# Tuning an antibody against an EfeO-type cupredoxin-like protein

Our target is an EfeO-type cupredoxin-like domain-containing protein from Azospirillum, or possibly one domain of it: MSAAASPTLAGDDPSFIIEFNDGTMSPQRLEVPADTRFELRLVNKGRTPAEFESLPLRKEKVLAPESESFMVIKGLDPGEYPFFDDFHPEAPPAVLVAK

Our starting binder is an antibody Fv: VH: QVQLQQPGAELVKPGASVKLSCKASGYTSTDLYIHWVKQRPGHGLEWIGEIYLPKGDTNYNEKIQKKATLTADKSSSTAFMQLSSLTSEDSAVYYCARGRASSYFDVWGAGTTVTVSS VL: DILLTQSPAILSVSPGERVSFSCRASQSIDDNLHWYQQRTNGSPRLLIKYTSYSMSGIPSRFSGSGSGTDFTLSINSVESEDIANYYCQQSNDEQLTFGSGTKLEIK

Co-folded model of the target and the binder:
């Protein structure tokens, strides 16, 4: 039993969720493990397109309204990896924190 | 908001080298991908390569003869392209552009017109 | 490398007509296809990213469609300011390529 651990069904990788909703991103700070492969689920609950974009990760995923997708992130050095939604420039930028 | 500044023109002699600049302004960080695109008179657009300003990592077009060397000065948010061994076929407008993470170009400089003549 | 074929090289239409620009990729590029406008003596301007997502400030008469290998840029009612060259560009891999362009003329 791994009651304190993240779900492992996607090949035992930890999985984390980022939600987009017509100009909001949640959470604003997401802690992820450093030096560890993990899955990032992207969920657009809004009625407009959204986008996960991070230049330091060199990752971008466009999300149609009311859709979801995922990506696998290979082990990150410890640090902060900002991301933003280019379809909603009013949205506060968010950050992925690898520890 | 974000702007890319390029000098308007450069006149150079055959066989010489020239170093073109692309200064980014209006950014809140140096976390930028700068691409270079060549356009000869009456021709389409040709991608030359890219540089990631924070680390200086480069990626060049493998299908064309290498004429360009890309460098960056992250403290001044400036990318450079040096063109070497110039011939008349290098006479063109050279654009710099900001690439997003998936390498589409949403901000363009005005271009530098390079003329190679004796 | 991924070859992008644009046809025809020149489109000549009357004001108010609908026009379509074709871009065909030599292999599937999913939706990684972007469209640019370049007016005479101007820099390219990004119109549409990822096949169909219009950039802010682009007139609603412009739209994009397609997937895989066949892509279309459309202007549903051409205006004189639309006189320009139009280029497609793919970002499916690290070796970026542009199409050869289609020139729009207004009769």
């Amino acid at each position: 039993m791994s009651a304190a651990a993240s779900p492992t069904l996607a090949g035992d990788d930890p999985s984390f969720i980022i939600e987009f909703n017509d100009g909001t991103m949640s959470p604003q700070r997401l802690e992820v493990p450093a030096d560890t492969r993990f899955e990032l689920r992207l969920v657009n609950k809004g009625r407009t397109p959204a986008e996960f974009e991070s230049l330091p990760l060199r990752k971008e995923k466009v999300l149609a309204p009311e859709s979801e997708s995922f990506m696998v992130i290979k082990g990150l050095d410890p640090g902060e990896y900002p991301f933003f939604d280019d379809f909603h420039p009013e949205a506060p930028p968010a950050v992925l924190v690898a520890k | 908001q974000v702007q890319l500044q390029q000098p308007g023109a450069e006149l150079v002699k055959p066989g010489a080298s020239v170093k073109l600049s692309c200064k980014a302004s209006g950014y809140t960080s140096t976390d930028l991908y700068i691409h270079w695109v060549k356009q000869r008179p009456g021709h389409g657009l040709e991608w030359i390569g890219e540089i990631y300003l924070p680390k200086g990592d480069t990626n060049y077009n493998e299908k064309i003869q290498k004429k360009a060397t890309l460098t960056a000065d992250k403290s001044s948010s400036t990318a450079f392209m040096q063109l070497s061994s110039l011939t008349s076929e290098d006479s063109a407008v050279y654009y710099c552009a900001r690439g997003r993470a998936s390498s589409y170009f949403d901000v363009w400089g005005a271009g530098t017109t390079v003329t190679v003549s004796s | 490398d991924i070859l992008l074929t644009q046809s025809p090289a020149i489109l000549s239409v009357s004001p108010g007509e609908r026009v379509s620009f074709s871009c065909r990729a030599s292999q599937s590029i999913d939706d990684n296809l972007h469209w640019y406008q370049q007016r005479t003596n101007g820099s390219p301007r990004l119109l549409i990213k990822y096949t169909s997502y219009s950039m802010s400030g682009i007139p609603s008469r412009f739209s994009g469609s397609g997937s895989g290998t066949d892509f279309t840029l459309s202007i549903n009612s051409v205006e004189s300011e639309d006189i320009a060259n139009y280029y497609c560009q793919q970002s499916n891999d690290e070796q970026l390529t542009f199409g050869s362009g289609t020139k729009l003329e207004i009769k």

Heavy-chain residues carry the prefix H:, light-chain residues L:, and target residues none. Numbering is sequential along each chain. Every structure here, and every verdict on binding, is computed rather than measured.

Let's walk over the site. It is rich in acids, with E51, E53 and E60 on strands and D86 in a loop, alongside the basic R58 and K59. P49, L55, V62, F84 and F87 offer nonpolar surface.

The antibody engages the acids mainly through CDR-H3, the third heavy-chain binding loop, with help from framework residue L:K49. H:E50 forms a salt bridge with R58, while tyrosines from both chains cover nonpolar patches. Each round mutates the best design so far, which we call the parent sequence.

## Round 1: H:R100Q + L:Y53M

In terms of predicted binding, H:R100Q + L:Y53M is a step backward from the parent sequence. H:R100, in CDR-H3, forms salt bridges with E53 and D86 and rests against F84. L:Y53, in CDR-L2, covers P49, V62 and F87. The variant cannot be placed reliably on the target. Losing either the charge or the aromatic ring could be responsible.

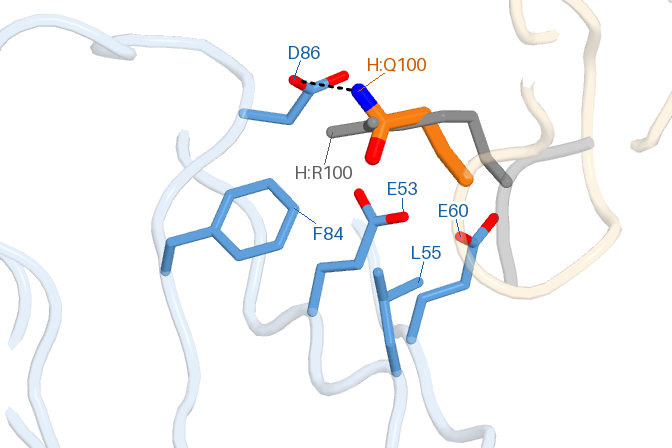
H:R100Q near E53, F84 and D86, with the old side chain gray, the new one orange and target residues blue. Dashes in these pictures mark polar contacts in a single prediction; some don't hold up in repeat predictions, and the text doesn't count them.

## Round 2: H:A101R + H:S102H

H:A101R + H:S102H leads to a predicted loss of affinity. These CDR-H3 residues hydrogen-bond through their backbones, H:A101 to E53 and R58, and H:S102 to E60. We get no dependable structure for the variant, but a backbone lying this close may leave little room for arginine at H:101, whose charge would also face R58 and K59.

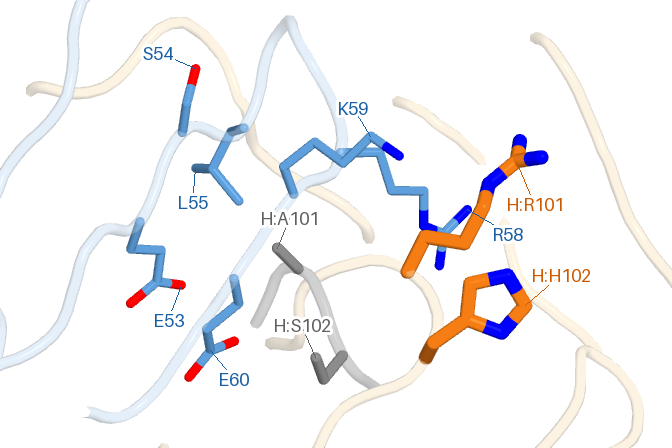
H:A101R + H:S102H laid onto the parent's pose, near E53, R58, K59 and E60.

## Round 3: H:D31G + L:Y53R

Predicted affinity for H:D31G + L:Y53R goes down. H:D31, in CDR-H1, leans on L55, and glycine has no side chain to do that job. Arginine at L:53 would bring a charge to the nonpolar patch of P49, V62 and F87. Both are plausible costs, though the variant's binding mode is uncertain.

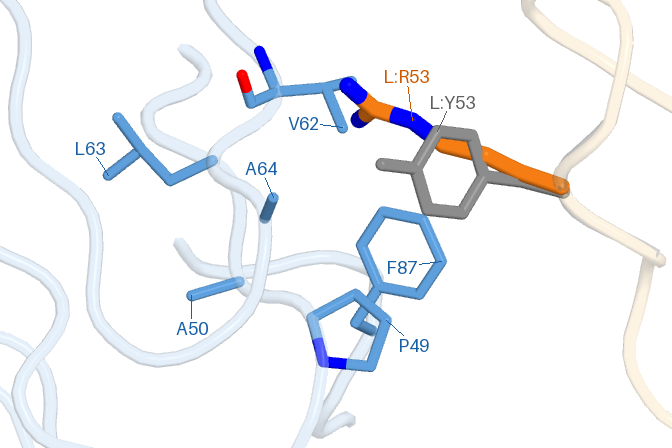
L:Y53R laid onto the parent's pose, near P49, V62 and F87.

## Round 4: H:D31W + H:A101Y

The H:D31W + H:A101Y variant shows reduced binding in the prediction. Large rings replace the aspartate beside L55 and the alanine tucked against R58 and K59, and no convincing complex emerges. Crowding at H:101 would fit round 2 as well, but we cannot separate it from the tryptophan's effect.

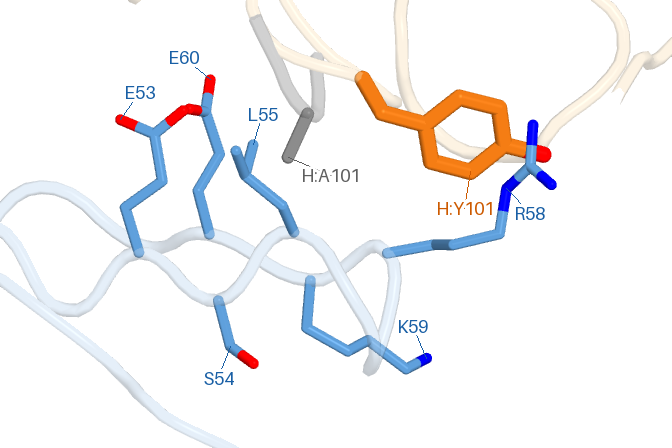
H:A101Y with E53, L55, R58, K59 and E60.

## Round 5: H:S102R + H:S103G

For predicted binding, H:S102R + H:S103G is a large improvement over the parent sequence, and both mutations carry forward. H:R102 keeps the serine's backbone hydrogen bond and packing with E60. H:G103 gives up a hydrogen bond to R58 and now only grazes it, while H:A101 gains a backbone hydrogen bond to E60.

That modest exchange hardly explains so large a gain. Perhaps glycine lets the loop settle more comfortably, or the added positive charge suits the acidic site even without a salt bridge.

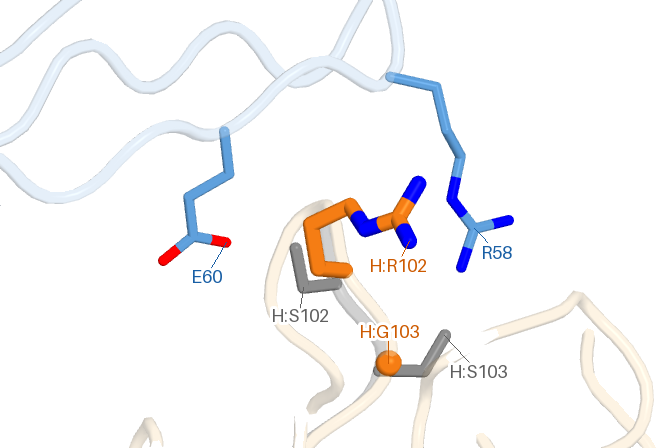
H:S102R + H:S103G with R58 and E60.

## Round 6: H:R102F + L:K49T

H:R102F + L:K49T brings a large predicted loss of affinity. In the parent, H:R102 lies against E60, and L:K49 forms salt bridges with E51 and D86 while touching F87. The variant has no trustworthy placement. Each mutation removes a positive charge beside target acids, which is a likely cause.

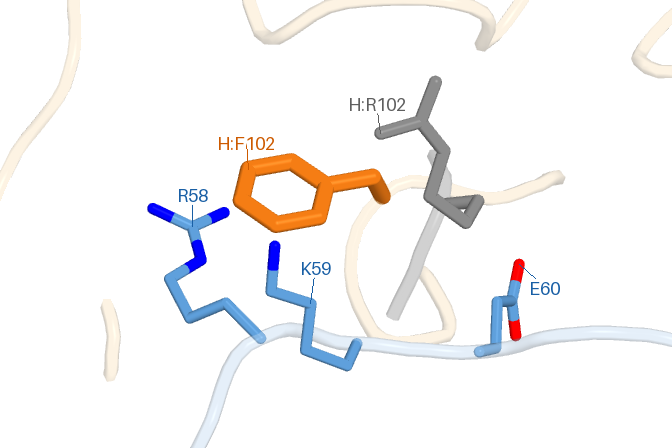
H:R102F with R58, K59 and E60.

## Round 7: H:D31Q + H:R100P

Predicted affinity for H:D31Q + H:R100P falls sharply. The complex is unresolved, so we cannot tell whether glutamine still reaches L55. Proline cannot reproduce the salt bridges from H:R100 to E53 and D86, and its constrained backbone may distort CDR-H3. As in round 1, the arginine is a suspect, but it does not change alone.

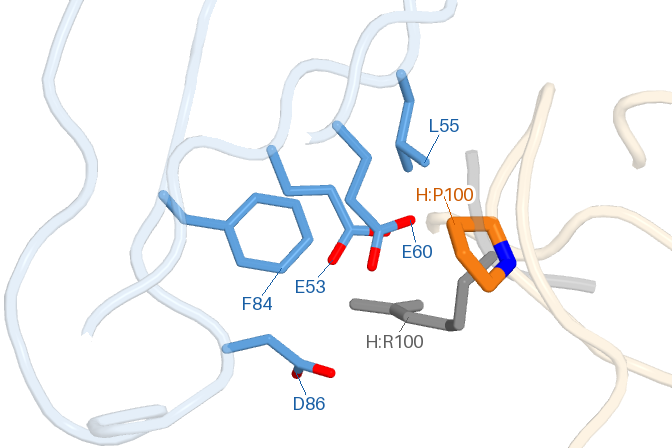
H:R100P with E53, F84 and D86.

## Round 8: H:Y52H + H:D106R

The H:Y52H + H:D106R variant shows greatly reduced computed binding. H:Y52, in CDR-H2, only brushes L55 and P56. H:D106, in CDR-H3, sits near the like-charged D86, so you might expect a charge reversal to help. Yet the variant finds no reliable pose, and the old contacts do not say why. One of these residues may support the antibody's own loop structure.

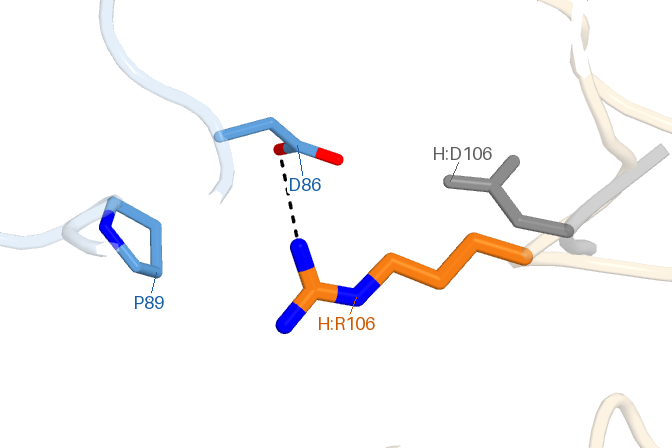
H:D106R with D86 and P89.

## Round 9: H:Y33D + L:Y50N

In terms of modelled binding, H:Y33D + L:Y50N is a long step backward. H:Y33, in CDR-H1, hydrogen-bonds to the L55 backbone and lies against L55 and R58. L:Y50, in CDR-L2, hydrogen-bonds to E60 in this parent and covers E60 and V62. The new contacts are uncertain, but short polar side chains probably cannot match tyrosine's reach and broad surface.

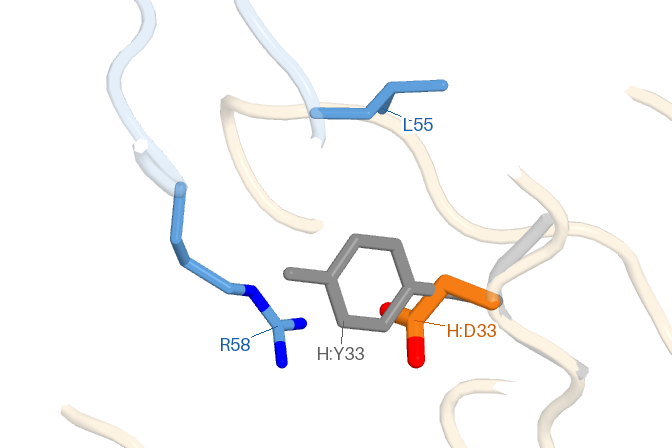
H:Y33D laid onto the parent's pose, near L55 and R58.

## Round 10: H:R102K + L:E94M

H:R102K + L:E94M yields a predicted affinity gain and becomes the parent sequence. Lysine preserves the charge at H:102 and its contacts with E60. In CDR-L3, L:E94 has no consistent target partner, whereas methionine settles against R58. That new packing is an appealing explanation, as is removing a negative charge from the binder of an acidic site, but neither mutation is tested alone.

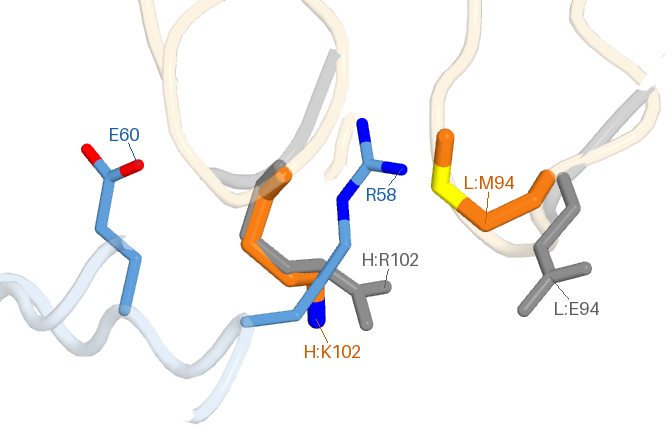
H:R102K + L:E94M with R58 and E60.

## Round 11: H:A101L + H:Y104K

Predicted affinity for H:A101L + H:Y104K drops steeply. In CDR-H3, H:K104 replaces tyrosine's hydrogen bonds to E51 and E60 with salt bridges to E51, E53, E60 and D86, which sounds attractive.

But consider the rest of the loop. H:L101 touches more surface yet loses the backbone hydrogen bonds to R58 and E60. H:K102 lets go of E60, and H:R100 loses its salt bridge with E53. Leucine may be prying the loop away, at a cost that new hydrogen bonds from H:Y33 and L:K49 do not repay.

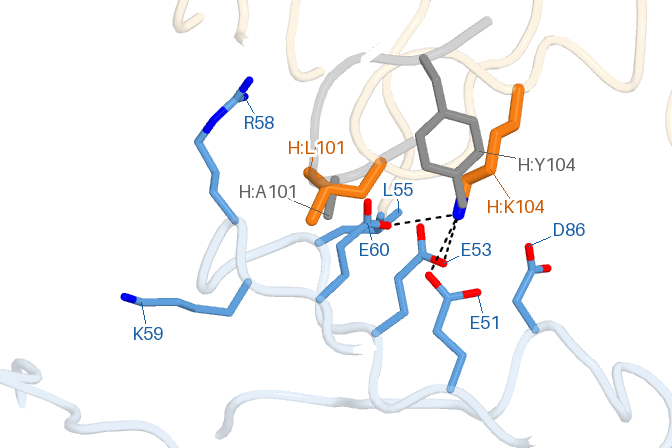
H:A101L + H:Y104K with E51, E53, R58, E60 and D86.

## Round 12: L:Y53M + L:M94Q

The L:Y53M + L:M94Q variant shows weaker predicted binding. Glutamine stays against R58 and adds a hydrogen bond, but L:M53 makes no lasting contact with P49, V62 or F87. The heavy chain's contacts shift too: H:Y33 switches its hydrogen bond from L55 to R58, and H:A101 loses its backbone bonds to R58 and E60. Losing the ring is the likelier cause, in line with rounds 1 and 3.

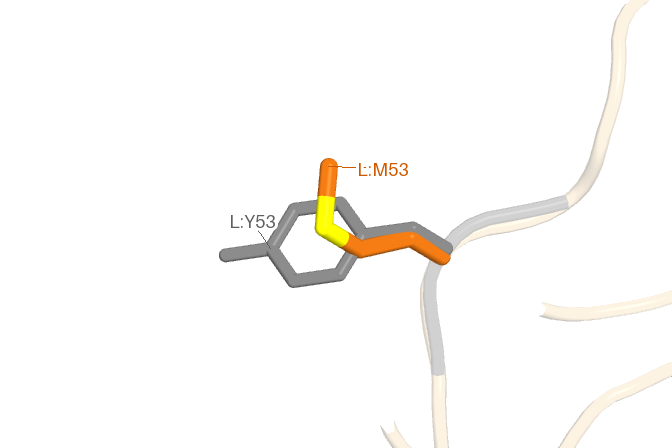
L:Y53M, with the old binder laid onto the new pose and no target residue near enough to draw.

## Round 13: H:Y52V + H:Y104F

For expected binding, H:Y52V + H:Y104F is a major setback from the parent sequence. Phenylalanine lacks the hydroxyl that lets H:Y104 hydrogen-bond to E51 and E60, so it would leave a nonpolar ring among acids. Valine removes the ring that skims L55 and P56. With no credible pose for the variant, either could be to blame.

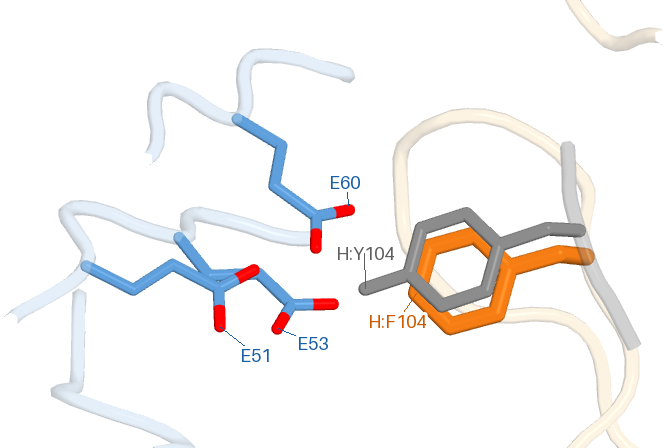
H:Y104F with E51, E53 and E60.

## Round 14: H:Y52K + L:Y50H

H:Y52K + L:Y50H produces a large predicted affinity loss. H:K52 finds no stable partner on the target. L:H50 keeps the hydrogen bond to E60 and contact with V62, but no longer packs against E60. Elsewhere, H:A101 gains packing, while H:D31 leaves L55 and H:Y104 loses its bond to E51.

Notice that every variant replacing H:Y52 fares much worse. This hints at a structural role, although another mutation always accompanies it.

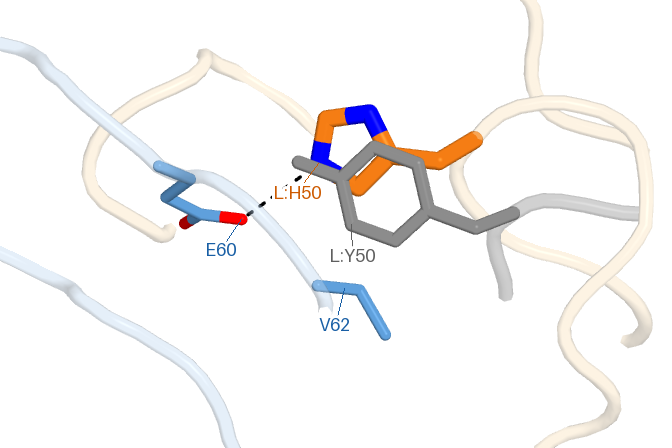
L:Y50H with E60 and V62.

## Round 15: H:K102R + H:Y104R

Predicted affinity for H:K102R + H:Y104R goes up, and both mutations are kept. H:R104 forms salt bridges with E51, E53, E60 and D86. H:R102 holds on to E60 and adds packing with K59, and H:A101 now rests on E60, though L:M94 slips off R58.

Lysine reaches the same acids in round 11, but here H:A101 and the loop's backbone bonds remain. A positive charge at H:104 seems to pay off when the loop stays seated, and arginine's broad guanidinium group may also fit better.

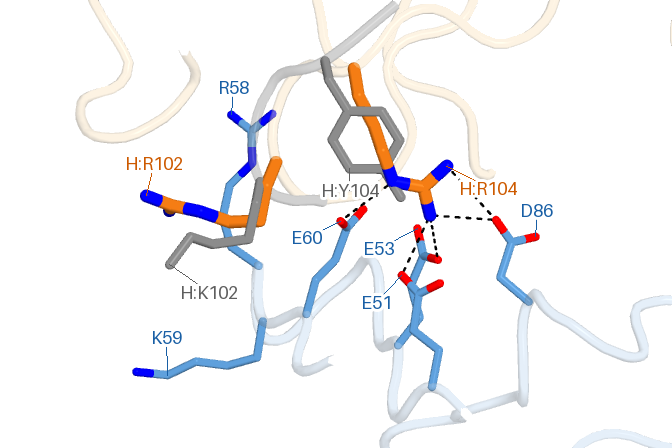
H:K102R + H:Y104R with E51, E53, K59, E60 and D86.

## What this target wants

The best design comes from round 15 and carries H:S102R + H:S103G + H:Y104R + L:E94M. It is predicted to bind far better than the starting antibody, and its interface is modelled with confidence.

Here is its sequence: VH: QVQLQQPGAELVKPGASVKLSCKASGYTSTDLYIHWVKQRPGHGLEWIGEIYLPKGDTNYNEKIQKKATLTADKSSSTAFMQLSSLTSEDSAVYYCARGRARGRFDVWGAGTTVTVSS VL: DILLTQSPAILSVSPGERVSFSCRASQSIDDNLHWYQQRTNGSPRLLIKYTSYSMSGIPSRFSGSGSGTDFTLSINSVESEDIANYYCQQSNDMQLTFGSGTKLEIK

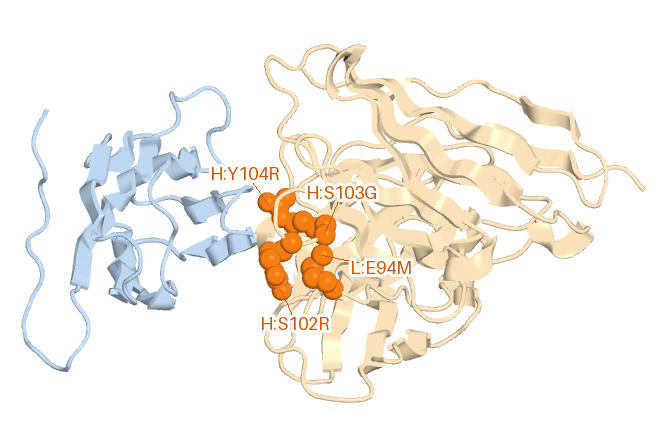
The whole final complex, with the target pale blue, the binder pale orange and side chains that differ from the start as orange spheres.

Because mutations come in pairs, our lessons about single positions are inferences. Above all, the predictions favor positive charge facing E51, E53, E60 and D86, supplied by arginine at H:100 and H:104, lysine at L:49, and arginine or lysine at H:102. They also favor a CDR-H3 backbone close to the target, with a small alanine at H:101 and glycine at H:103.

Around that core, the favored designs keep H:Y33 on L55 and R58, L:Y50 on E60 and V62, and L:Y53 on P49, V62 and F87. H:E50 pairs with R58 but is never varied. Methionine at L:94 arrives with a predicted gain, though its contact does not persist.

The predictions argue against bulk at H:101, stripping positive charges, shrinking the contact tyrosines and placing a purely nonpolar ring at H:104. They also suggest caution at H:D31, H:Y52 and H:D106, however dispensable those look. What they favor is adding complementary charge while preserving the loop's backbone hydrogen bonds and the aromatic packing around it.